# Engineering an antibody Fv against a DUF2442 domain protein

The target is a DUF2442 domain-containing protein from Cytophagales.

Target sequence: MAEIENFEVLENYYIRFRFTDGLEKLIDFKPYIKDNPITKPLADFDYFKQVHLYERGSGIYWPNGYDFDPTYLRDYVEGEILAKA

Starting Fv, with the heavy (H:) and light (L:) chains each numbered sequentially: VH: DVQLQESGPSLVKPSQTLSLTCSVTGDSIEYNEVSWIRKFPGNRLEYMGYVFDERSRAYNPSLKSRISITRDTSKNQYYLDLNSVTTEDTATYYCANGDLDYWGQGTLVTVSA VL: DIVLTQSPATLSVTPGNSVSLSCRASQSILRFLHWYQQKSHESPRLLIKYAEKSPSGIPSRFSGSGSGTDFTLSINSVETEDFGMYFCQQFYGNLQTFGGGTKLEIK

In silico complex, binder last:
């Protein structure tokens, strides 16, 4: 099962993830910020930085409940940074 | 242009599951987010939640234990299931797109013994 | 929780006059506020996005202003089709919420 060990919020709405199996992913979150009430607050970078890790690395979430599961993040291809296993 | 229409039962008994369908026409399901909103007697609106794809959704925390919002991409349909209903769930239920600029006509659901 | 307080609860106006509707947030929501119109037996209609932006197809007599905690919807020269309910909605906090609404009615 994919579990997130840690993550780091970077400039320009990138987040770098490290998974417990050693894989690293660099994900551009700009495509998820759309003109709707759920995702538009993420365009405020202070809000974007309020992302948190679920217990046991089972995903990330923002204060309004918008979240991503770790399998989705691990399987994301665009902007991927491969890490040694 | 997007058109949305709610369908389902108008009367549900307490403790049962309320199940509604939103049928969407005019757009590819690939690009549609669907939200569910309800209006209580007395003109109070409550945002219930949305679904974007199989892995991206959000629920109102007050409903999170009882709500499920799903979709069937082959039918351009979105579903609301609300478990363990009470008379306080009596409301007009709307589905809308993610931008909330296209709304269905709404369907009144009464929860009564 | 962020509470939105709309005032007045009811506003009576003669067509042709201008009005302002108030929405106040219990804490700052920046400009993450939308305004909706709902006429009798109709679904809500998005009027103003992000406190001040007009969606395509919305008459220019509707305008919005404000940021932080105090927001205003203005209707310049009210028309007979404008009577109905008006709601504000915030989406900055952990729960999206709507205000209680202002009923705009003919004087």

Every structure and binding effect described here is a computational prediction, not a measurement.

## The light-chain loops and CDR-H2

H:Y50R/L:F32Y/L:Y92F, when placed in the starting design, is predicted to shift binding unfavorably. The edits trade a ring for a positive charge in CDR-H2, add a hydroxyl in CDR-L1 and remove one in CDR-L3. Neither design docks reliably, so contacts cannot explain the result. The starting design remains the reference, meaning the best design so far, on which each mutant is built.

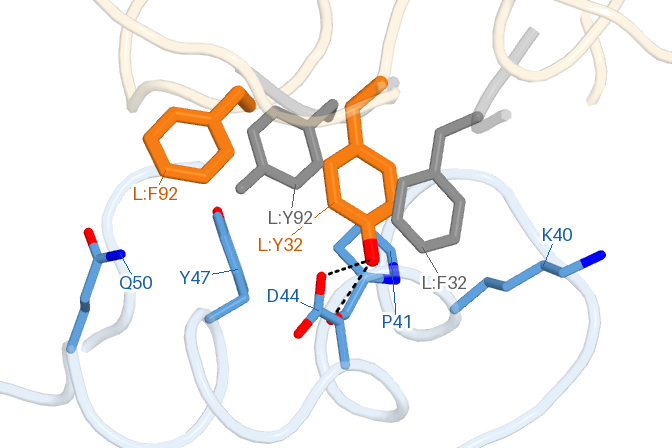
L:F32Y and L:Y92F are shown with target K40, P41, D44, Y47 and Q50, with old side chains gray, new ones orange and target residues blue. Dashes in these pictures mark polar contacts in a single prediction; the text counts only contacts that most of the models share.

Modeling suggests that H:S56R/L:L30V/L:F91D, versus the reference, loosens binding. The mutant adds charges to CDR-H2 and CDR-L3 and shortens a hydrophobic side chain in CDR-L1. Its position on the target is again uncertain, leaving the cause unknown, and the edits are dropped.

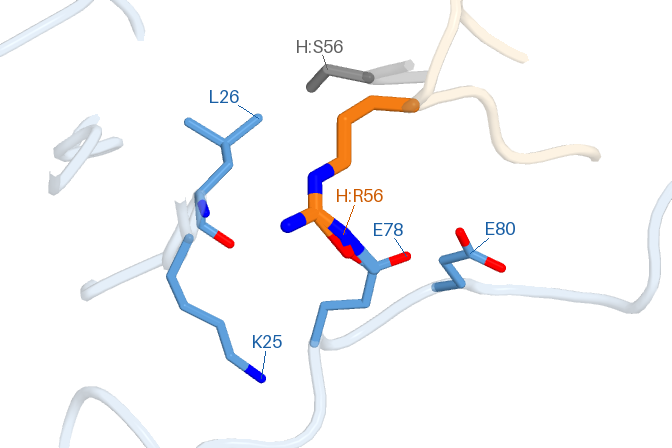
H:S56R is shown with target K25, L26, E78 and E80, with the old binder laid onto the new pose.

If H:R57N/L:Y92W is engineered into this binder, the target is expected to find it a looser partner. CDR-H2 loses a positive charge and CDR-L3 gains a larger ring, but there is still no dependable complex to interpret. The reference stands.

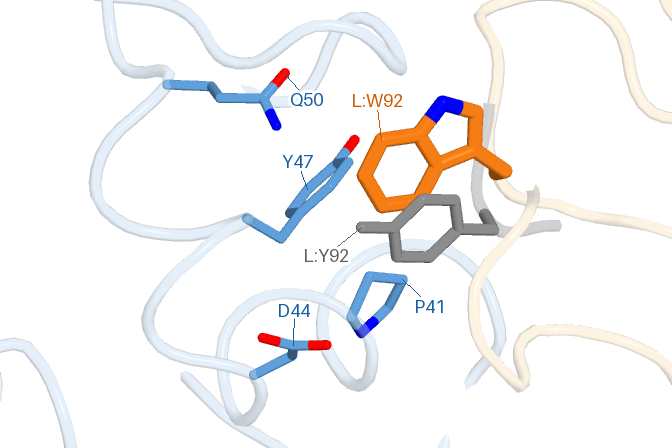
L:Y92W is shown with target P41, D44, Y47 and Q50.

## CDR-H3 and the surrounding loops

The predicted effect of H:E33V/H:G98E on binding is positive. A defined complex now emerges, in which H:E98 of CDR-H3 rests against N36 and H:V33 of CDR-H1 grazes I38 (residues without a prefix belong to the target). Valine plausibly suits a hydrophobic neighbor better than glutamate does, while the new glutamate reaches a polar residue that glycine has no side chain to meet. The edits cannot be credited separately, and both enter the reference.

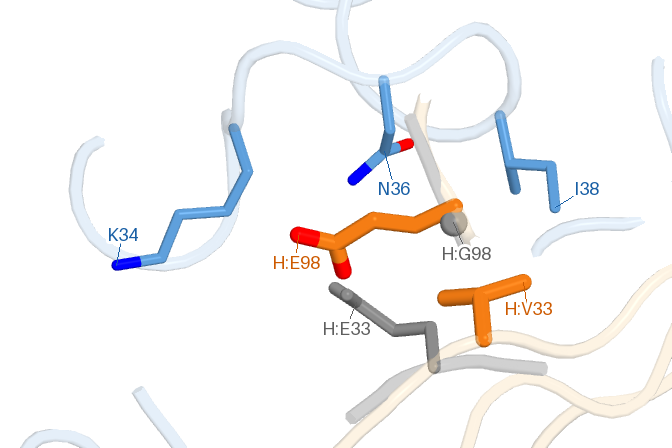
H:G98E and H:E33V are shown with target K34, N36 and I38.

Placing H:E98P/L:Y92S in the reference gives a strongly unfavorable shift in computed binding. In the reference, H:E98 lies against N36, while L:Y92 in CDR-L3 hydrogen-bonds to D44 and packs against D44 and Y47. Proline constrains the backbone and has no polar tip, and serine keeps a hydroxyl without the ring that gives it reach. Either could explain why the mutant no longer docks reliably, and neither is kept.

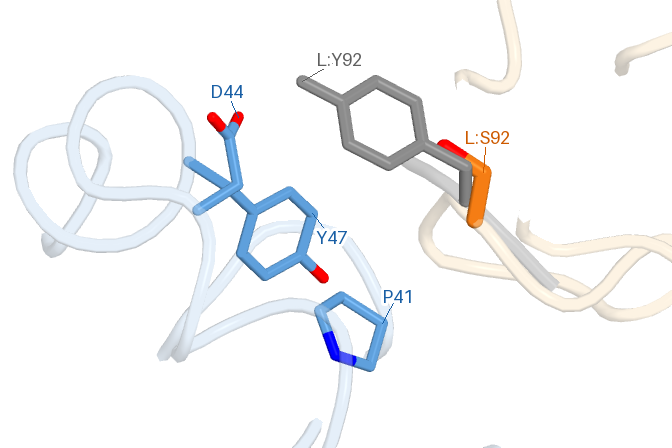
L:Y92S is shown with target P41, D44 and Y47, with the mutant laid onto the earlier pose.

The model suggests that H:Y50H/L:L30Y greatly loosens binding relative to the reference. H:Y50 in CDR-H2 packs against I38 and hydrogen-bonds to the backbone of Y66, and L:L30 in CDR-L1 leans on D44. Histidine may be too short to do both jobs of the tyrosine, and a ring at L:30 may crowd its site. The complex becomes uncertain, and the reference is retained.

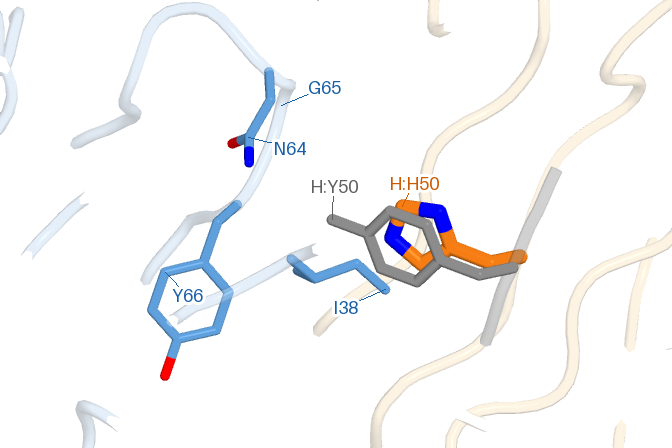
H:Y50H is shown with target I38, N64, G65 and Y66.

With H:R57K/H:D99T engineered in, the target is predicted to find the binder a looser partner. H:R57 in CDR-H2 only brushes G65, and H:D99 in CDR-H3 skims D35, N36 and P37. Neither replacement keeps a persistent contact. Such faint interactions explain little, although the original residues may help shape their loops. Both edits are discarded.

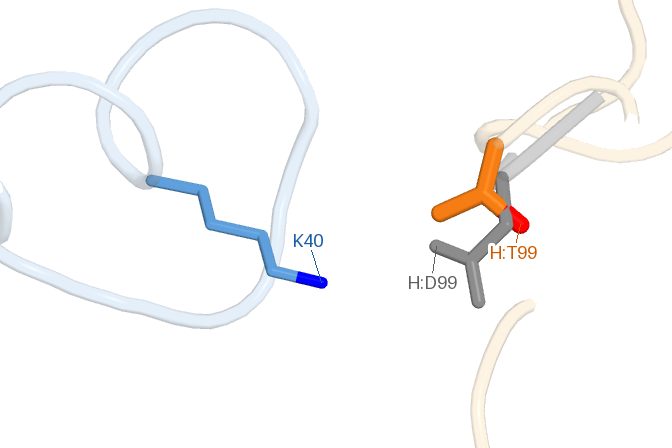
H:D99T is shown with target K40, with the old binder laid onto the new pose.

## CDR-H2 and CDR-L3

The computed effect of H:S56R/L:Y92L/L:Q96Y is strongly negative. In the reference, H:S56 hydrogen-bonds to D67, L:Y92 engages D44 and Y47, and L:Q96 lightly meets P37 and I38. Arginine complements D67 in charge but may be too long for the place serine occupies. Leucine cannot make the tyrosine's side-chain hydrogen bond, and L:Y96 adds bulk. With no reliable complex to distinguish these explanations, all three edits are set aside.

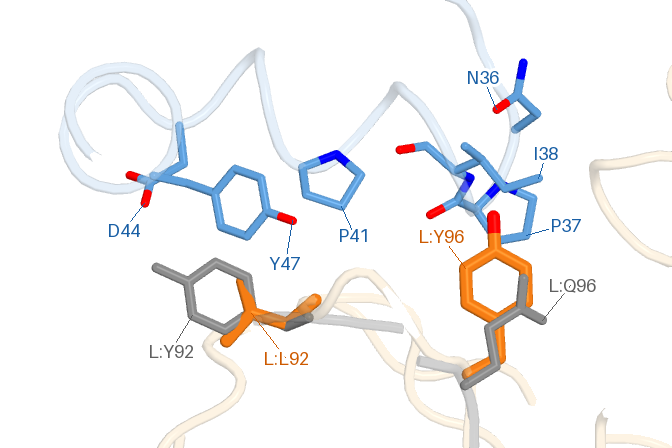
L:Y92L and L:Q96Y are shown with target N36, P37, I38, P41, D44 and Y47, with the mutant laid onto the earlier pose.

H:F52Y/L:Q96M, when placed in the reference, favorably shifts predicted binding. Where glutamine only grazed P37 and I38, L:M96 packs against P37, plausibly because a flexible nonpolar chain fits a proline ring well. H:F52 lay against I38 and Y66, whereas H:Y52 here packs against Y66 alone. Elsewhere, H:Y31 gains packing and a hydrogen bond with K34, and H:R55 bonds to the backbone of D67. The pair is carried into the new reference.

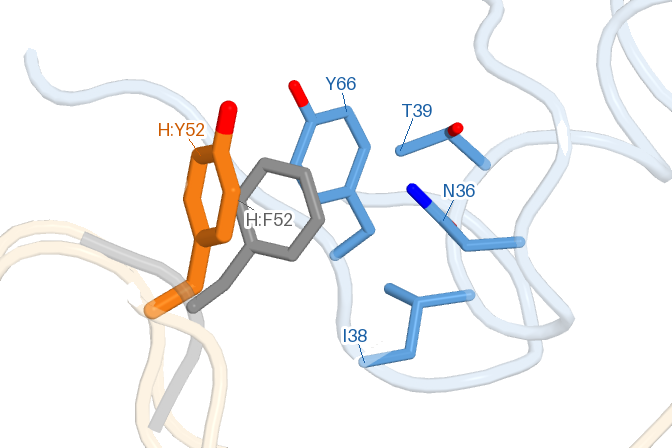
H:F52Y is shown with target N36, I38, T39 and Y66.

The modeled complex suggests that L:N94A/L:M96F loosens binding substantially. L:N94 lightly touched P63 and N64, and L:A94 forms a backbone-to-backbone hydrogen bond with P63. The ring of L:F96 packs against I38 instead of P37, and L:F32 gains Y47. However, H:Y50 loses its bond to the Y66 backbone, H:Y31 leaves K34, and H:D99 approaches the like-charged D35. A rigid ring at L:96 may disturb the wider fit at a cost that local gains cannot repay. The reference is unchanged.

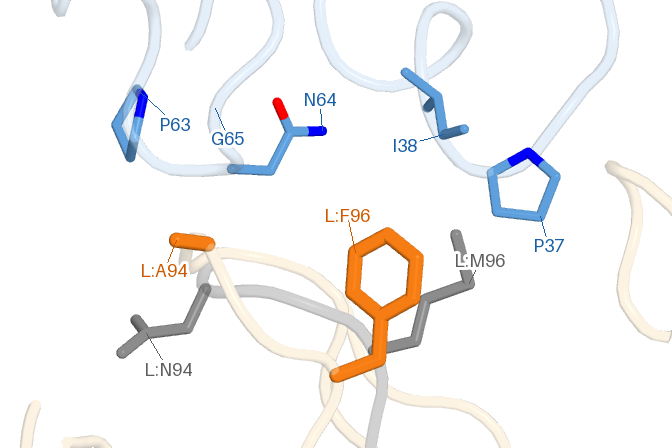
L:M96F and L:N94A are shown with target P37, I38, P63, N64 and G65.

If L:H34L/L:G93T/L:L95S is engineered into this binder, the target is expected to find it a tighter partner. The edited residues themselves do little. L:L34 in CDR-L1 grazes P37 as histidine did, L:T93 stays lightly on P63 and N64 but leaves Y47, and L:S95 gives up a faint contact with N64.

The gains lie next door, where L:F32 packs against Y47, and L:Y92 hydrogen-bonds to Q50 and, through its backbone, to Y47. The edits may reseat these aromatics, outweighing the loss of H:Y31 from K34 and L:L30 from D44. This mutant becomes the reference.

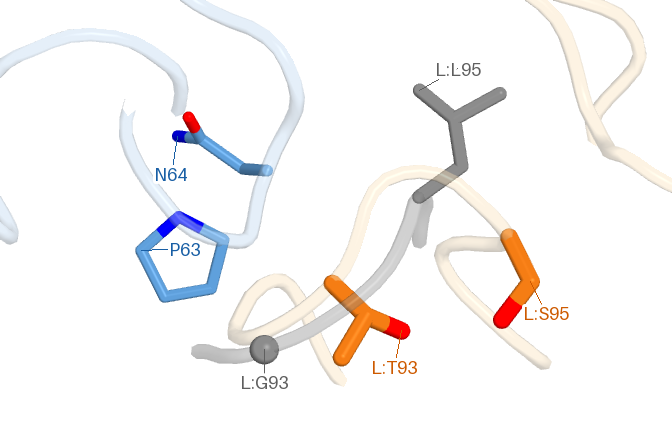
L:G93T and L:L95S are shown with target P63 and N64, with the old binder laid onto the new pose.

## The surface around P37 and P41

The predicted effect of H:I29V/H:L100F/L:F91L is strongly negative. Position H:29 makes no lasting target contact with either side chain. H:L100 in CDR-H3 packed against P37, which H:F100 here fails to hold. L:F91 spanned P37 and P41, whereas L:L91 just reaches P41, and L:Y50 also loses its packing and hydrogen bond with D35. These hydrophobic exchanges suggest that shape matters around the prolines, and none is kept.

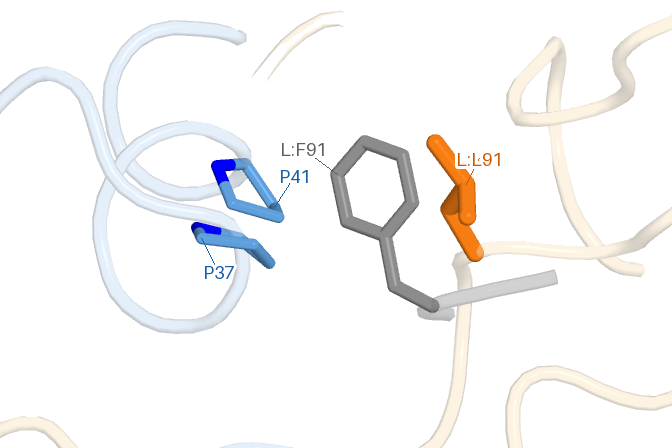
L:F91L is shown with target P37 and P41.

H:R57F/L:L30S/L:F32D, introduced into the reference, shifts modeled binding sharply for the worse. L:F32 covered P41, D44 and Y47, so aspartate removes a broad packing surface and would put a negative charge near D44. The binder adopts a different pose, with L:D32 grazing K34, L:S30 brushing Y72 instead of D44 and Y47, and H:F57 losing the light touch on G65. The missing ring is a plausible but unisolated cause, and the reference stays.

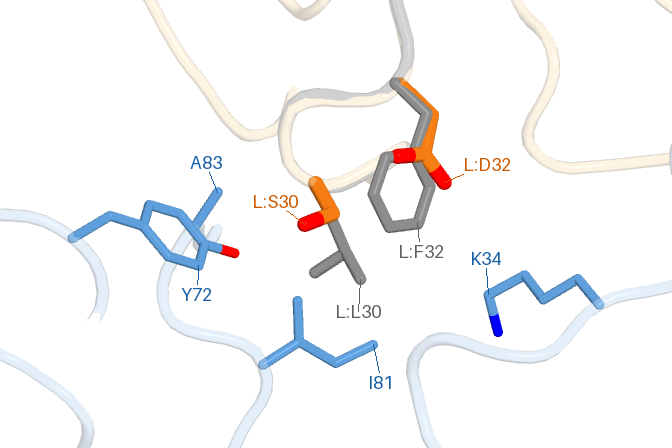
L:F32D and L:L30S are shown with target K34, Y72, I81 and A83, with the old binder laid onto the new pose.

Modeling suggests that H:Y50N/H:A58R/L:F91Y, versus the reference, loosens binding considerably. Asparagine lacks the ring and reach with which H:Y50 joins I38 to the Y66 backbone. H:A58 in CDR-H2 sits against G65, where arginine may not fit, and L:Y91 adds a hydroxyl to the ring facing P37 and P41. No dependable complex remains to show which matters most, and the mutant is dropped.

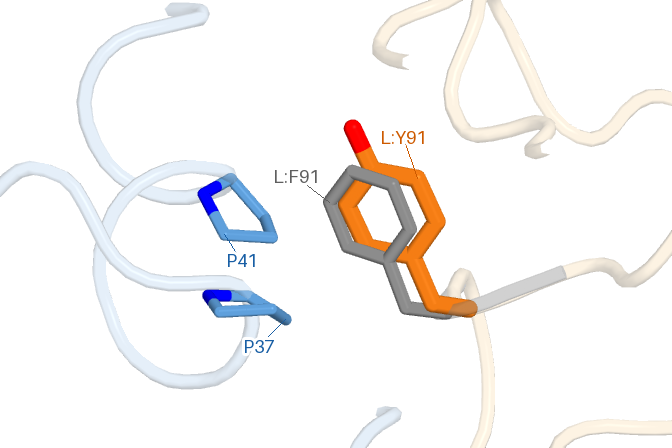
L:F91Y is shown with target P37 and P41.

## CDR-H2 and the Y66 strand

With H:S56N/H:L100F engineered in, the target should find the binder a looser partner, according to the model. H:N56 preserves serine's packing against Y66 and its bond to the D67 side chain, but loses the bond to the D67 backbone. H:F100 this time packs against P37, as leucine does. H:R55 trades its Y66 hydrogen bond and F68 packing for a salt bridge with D69, and H:D53 meets K84. The close fit along the strand appears to be worth more than these additions, and the reference holds.

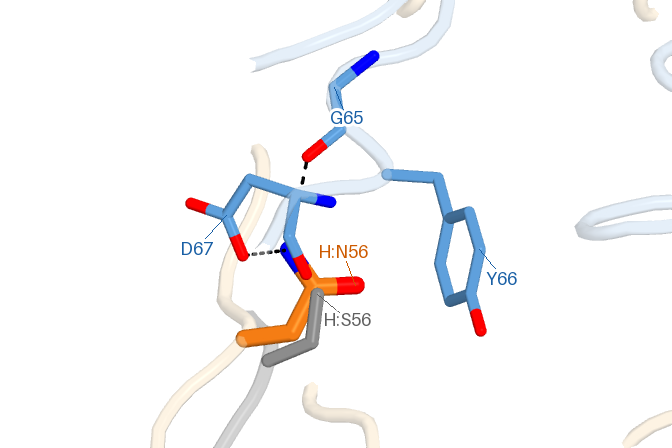
H:S56N is shown with target G65, Y66 and D67.

The computed effect of H:S56N/H:E98G is strongly negative. H:E98 packed against N36 and hydrogen-bonded to it, while glycine only skims P37 and I38. The pose shifts, H:N56 leaves Y66 and D67 to graze K40, and H:R55 loses Y66, D67 and F68. Because H:N56 stayed on the strand in the previous mutant, the larger loss points to H:E98 as an anchor, although that mutant also carried H:L100F. Neither edit is adopted.

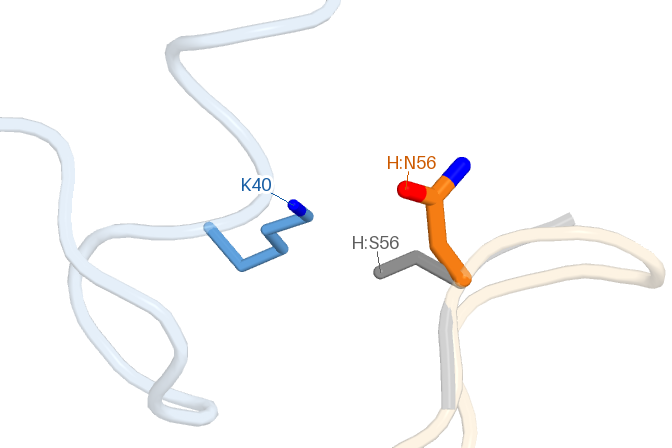
H:S56N is shown with target K40, with the old binder laid onto the new pose.

H:Y52F/L:L34S, when placed in the reference, is predicted to shift binding very unfavorably. H:Y52 by now packs against I38, T39 and Y66, but H:F52 merely brushes N36, and L:S34 loses leucine's light contact with P37. In the shifted pose H:V33 meets P37, L:L30 meets D46 and L:Y92 meets P63, while H:Y50 and H:R55 lose their hydrogen bonds to the strand. Phenylalanine at H:52 packed against I38 and Y66 in an earlier reference, so the missing hydroxyl may not be the whole explanation. The reference is kept.

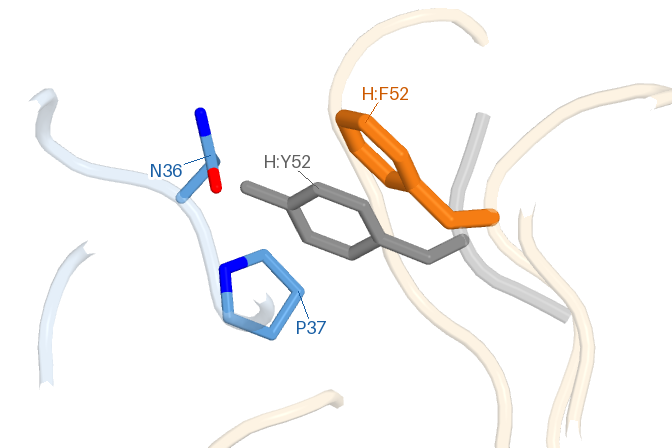
H:Y52F is shown with target N36 and P37, with the old binder laid onto the new pose.

## What the target wants from a binder

The best design overall carries H:E33V/H:F52Y/H:G98E and L:H34L/L:G93T/L:L95S/L:Q96M. It is predicted to bind far better than the starting design, with a confidently modeled interface.

Final Fv: VH: DVQLQESGPSLVKPSQTLSLTCSVTGDSIEYNVVSWIRKFPGNRLEYMGYVYDERSRAYNPSLKSRISITRDTSKNQYYLDLNSVTTEDTATYYCANEDLDYWGQGTLVTVSA VL: DIVLTQSPATLSVTPGNSVSLSCRASQSILRFLLWYQQKSHESPRLLIKYAEKSPSGIPSRFSGSGSGTDFTLSINSVETEDFGMYFCQQFYTNSMTFGGGTKLEIK

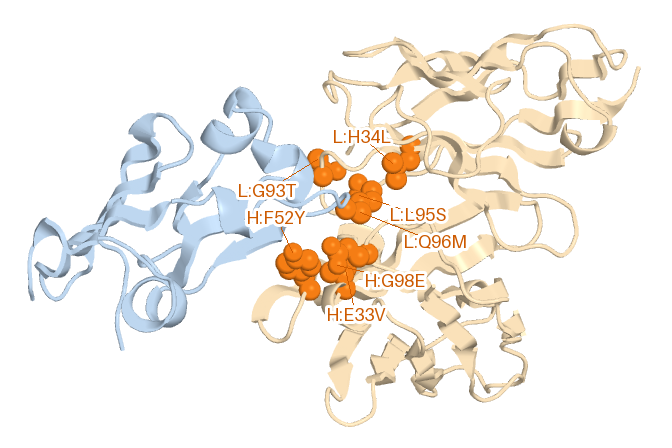
The whole final complex is shown with the target pale blue, the binder pale orange and side chains that differ from the start as orange spheres.

Along the target strand from G65 to F68, the predictions favor tyrosines at H:50 and H:52, which link Y66 to I38, and small residues that can approach closely: H:S56 for hydrogen bonding to D67 and H:A58 against G65. H:R55 bonds to Y66 and the D67 backbone and packs against F68 and Y72.

At the loop from D35 to I38, they favor polar partners for the polar residues, with H:E98 on N36 and both L:Y50 and the salt-bridging L:K49 on D35. P37 is best served by well-fitted nonpolar side chains, namely H:L100, L:F91 and methionine at L:96. The helical surface of P41, Y47 and Q50 suits the aromatic set of L:F91, L:F32 and L:Y92, with L:N94 resting on nearby N64.

The predictions disfavor mutants that strip these rings, replace H:E98 with glycine or proline, enlarge H:S56, put an aromatic at L:96 or place an acid at L:32. Because the edits came in groups, each preference is an inference. Together they favor preserving the fit on the strand, loop and helical surface at once, since new contacts in one place often fail to make up for losses in another.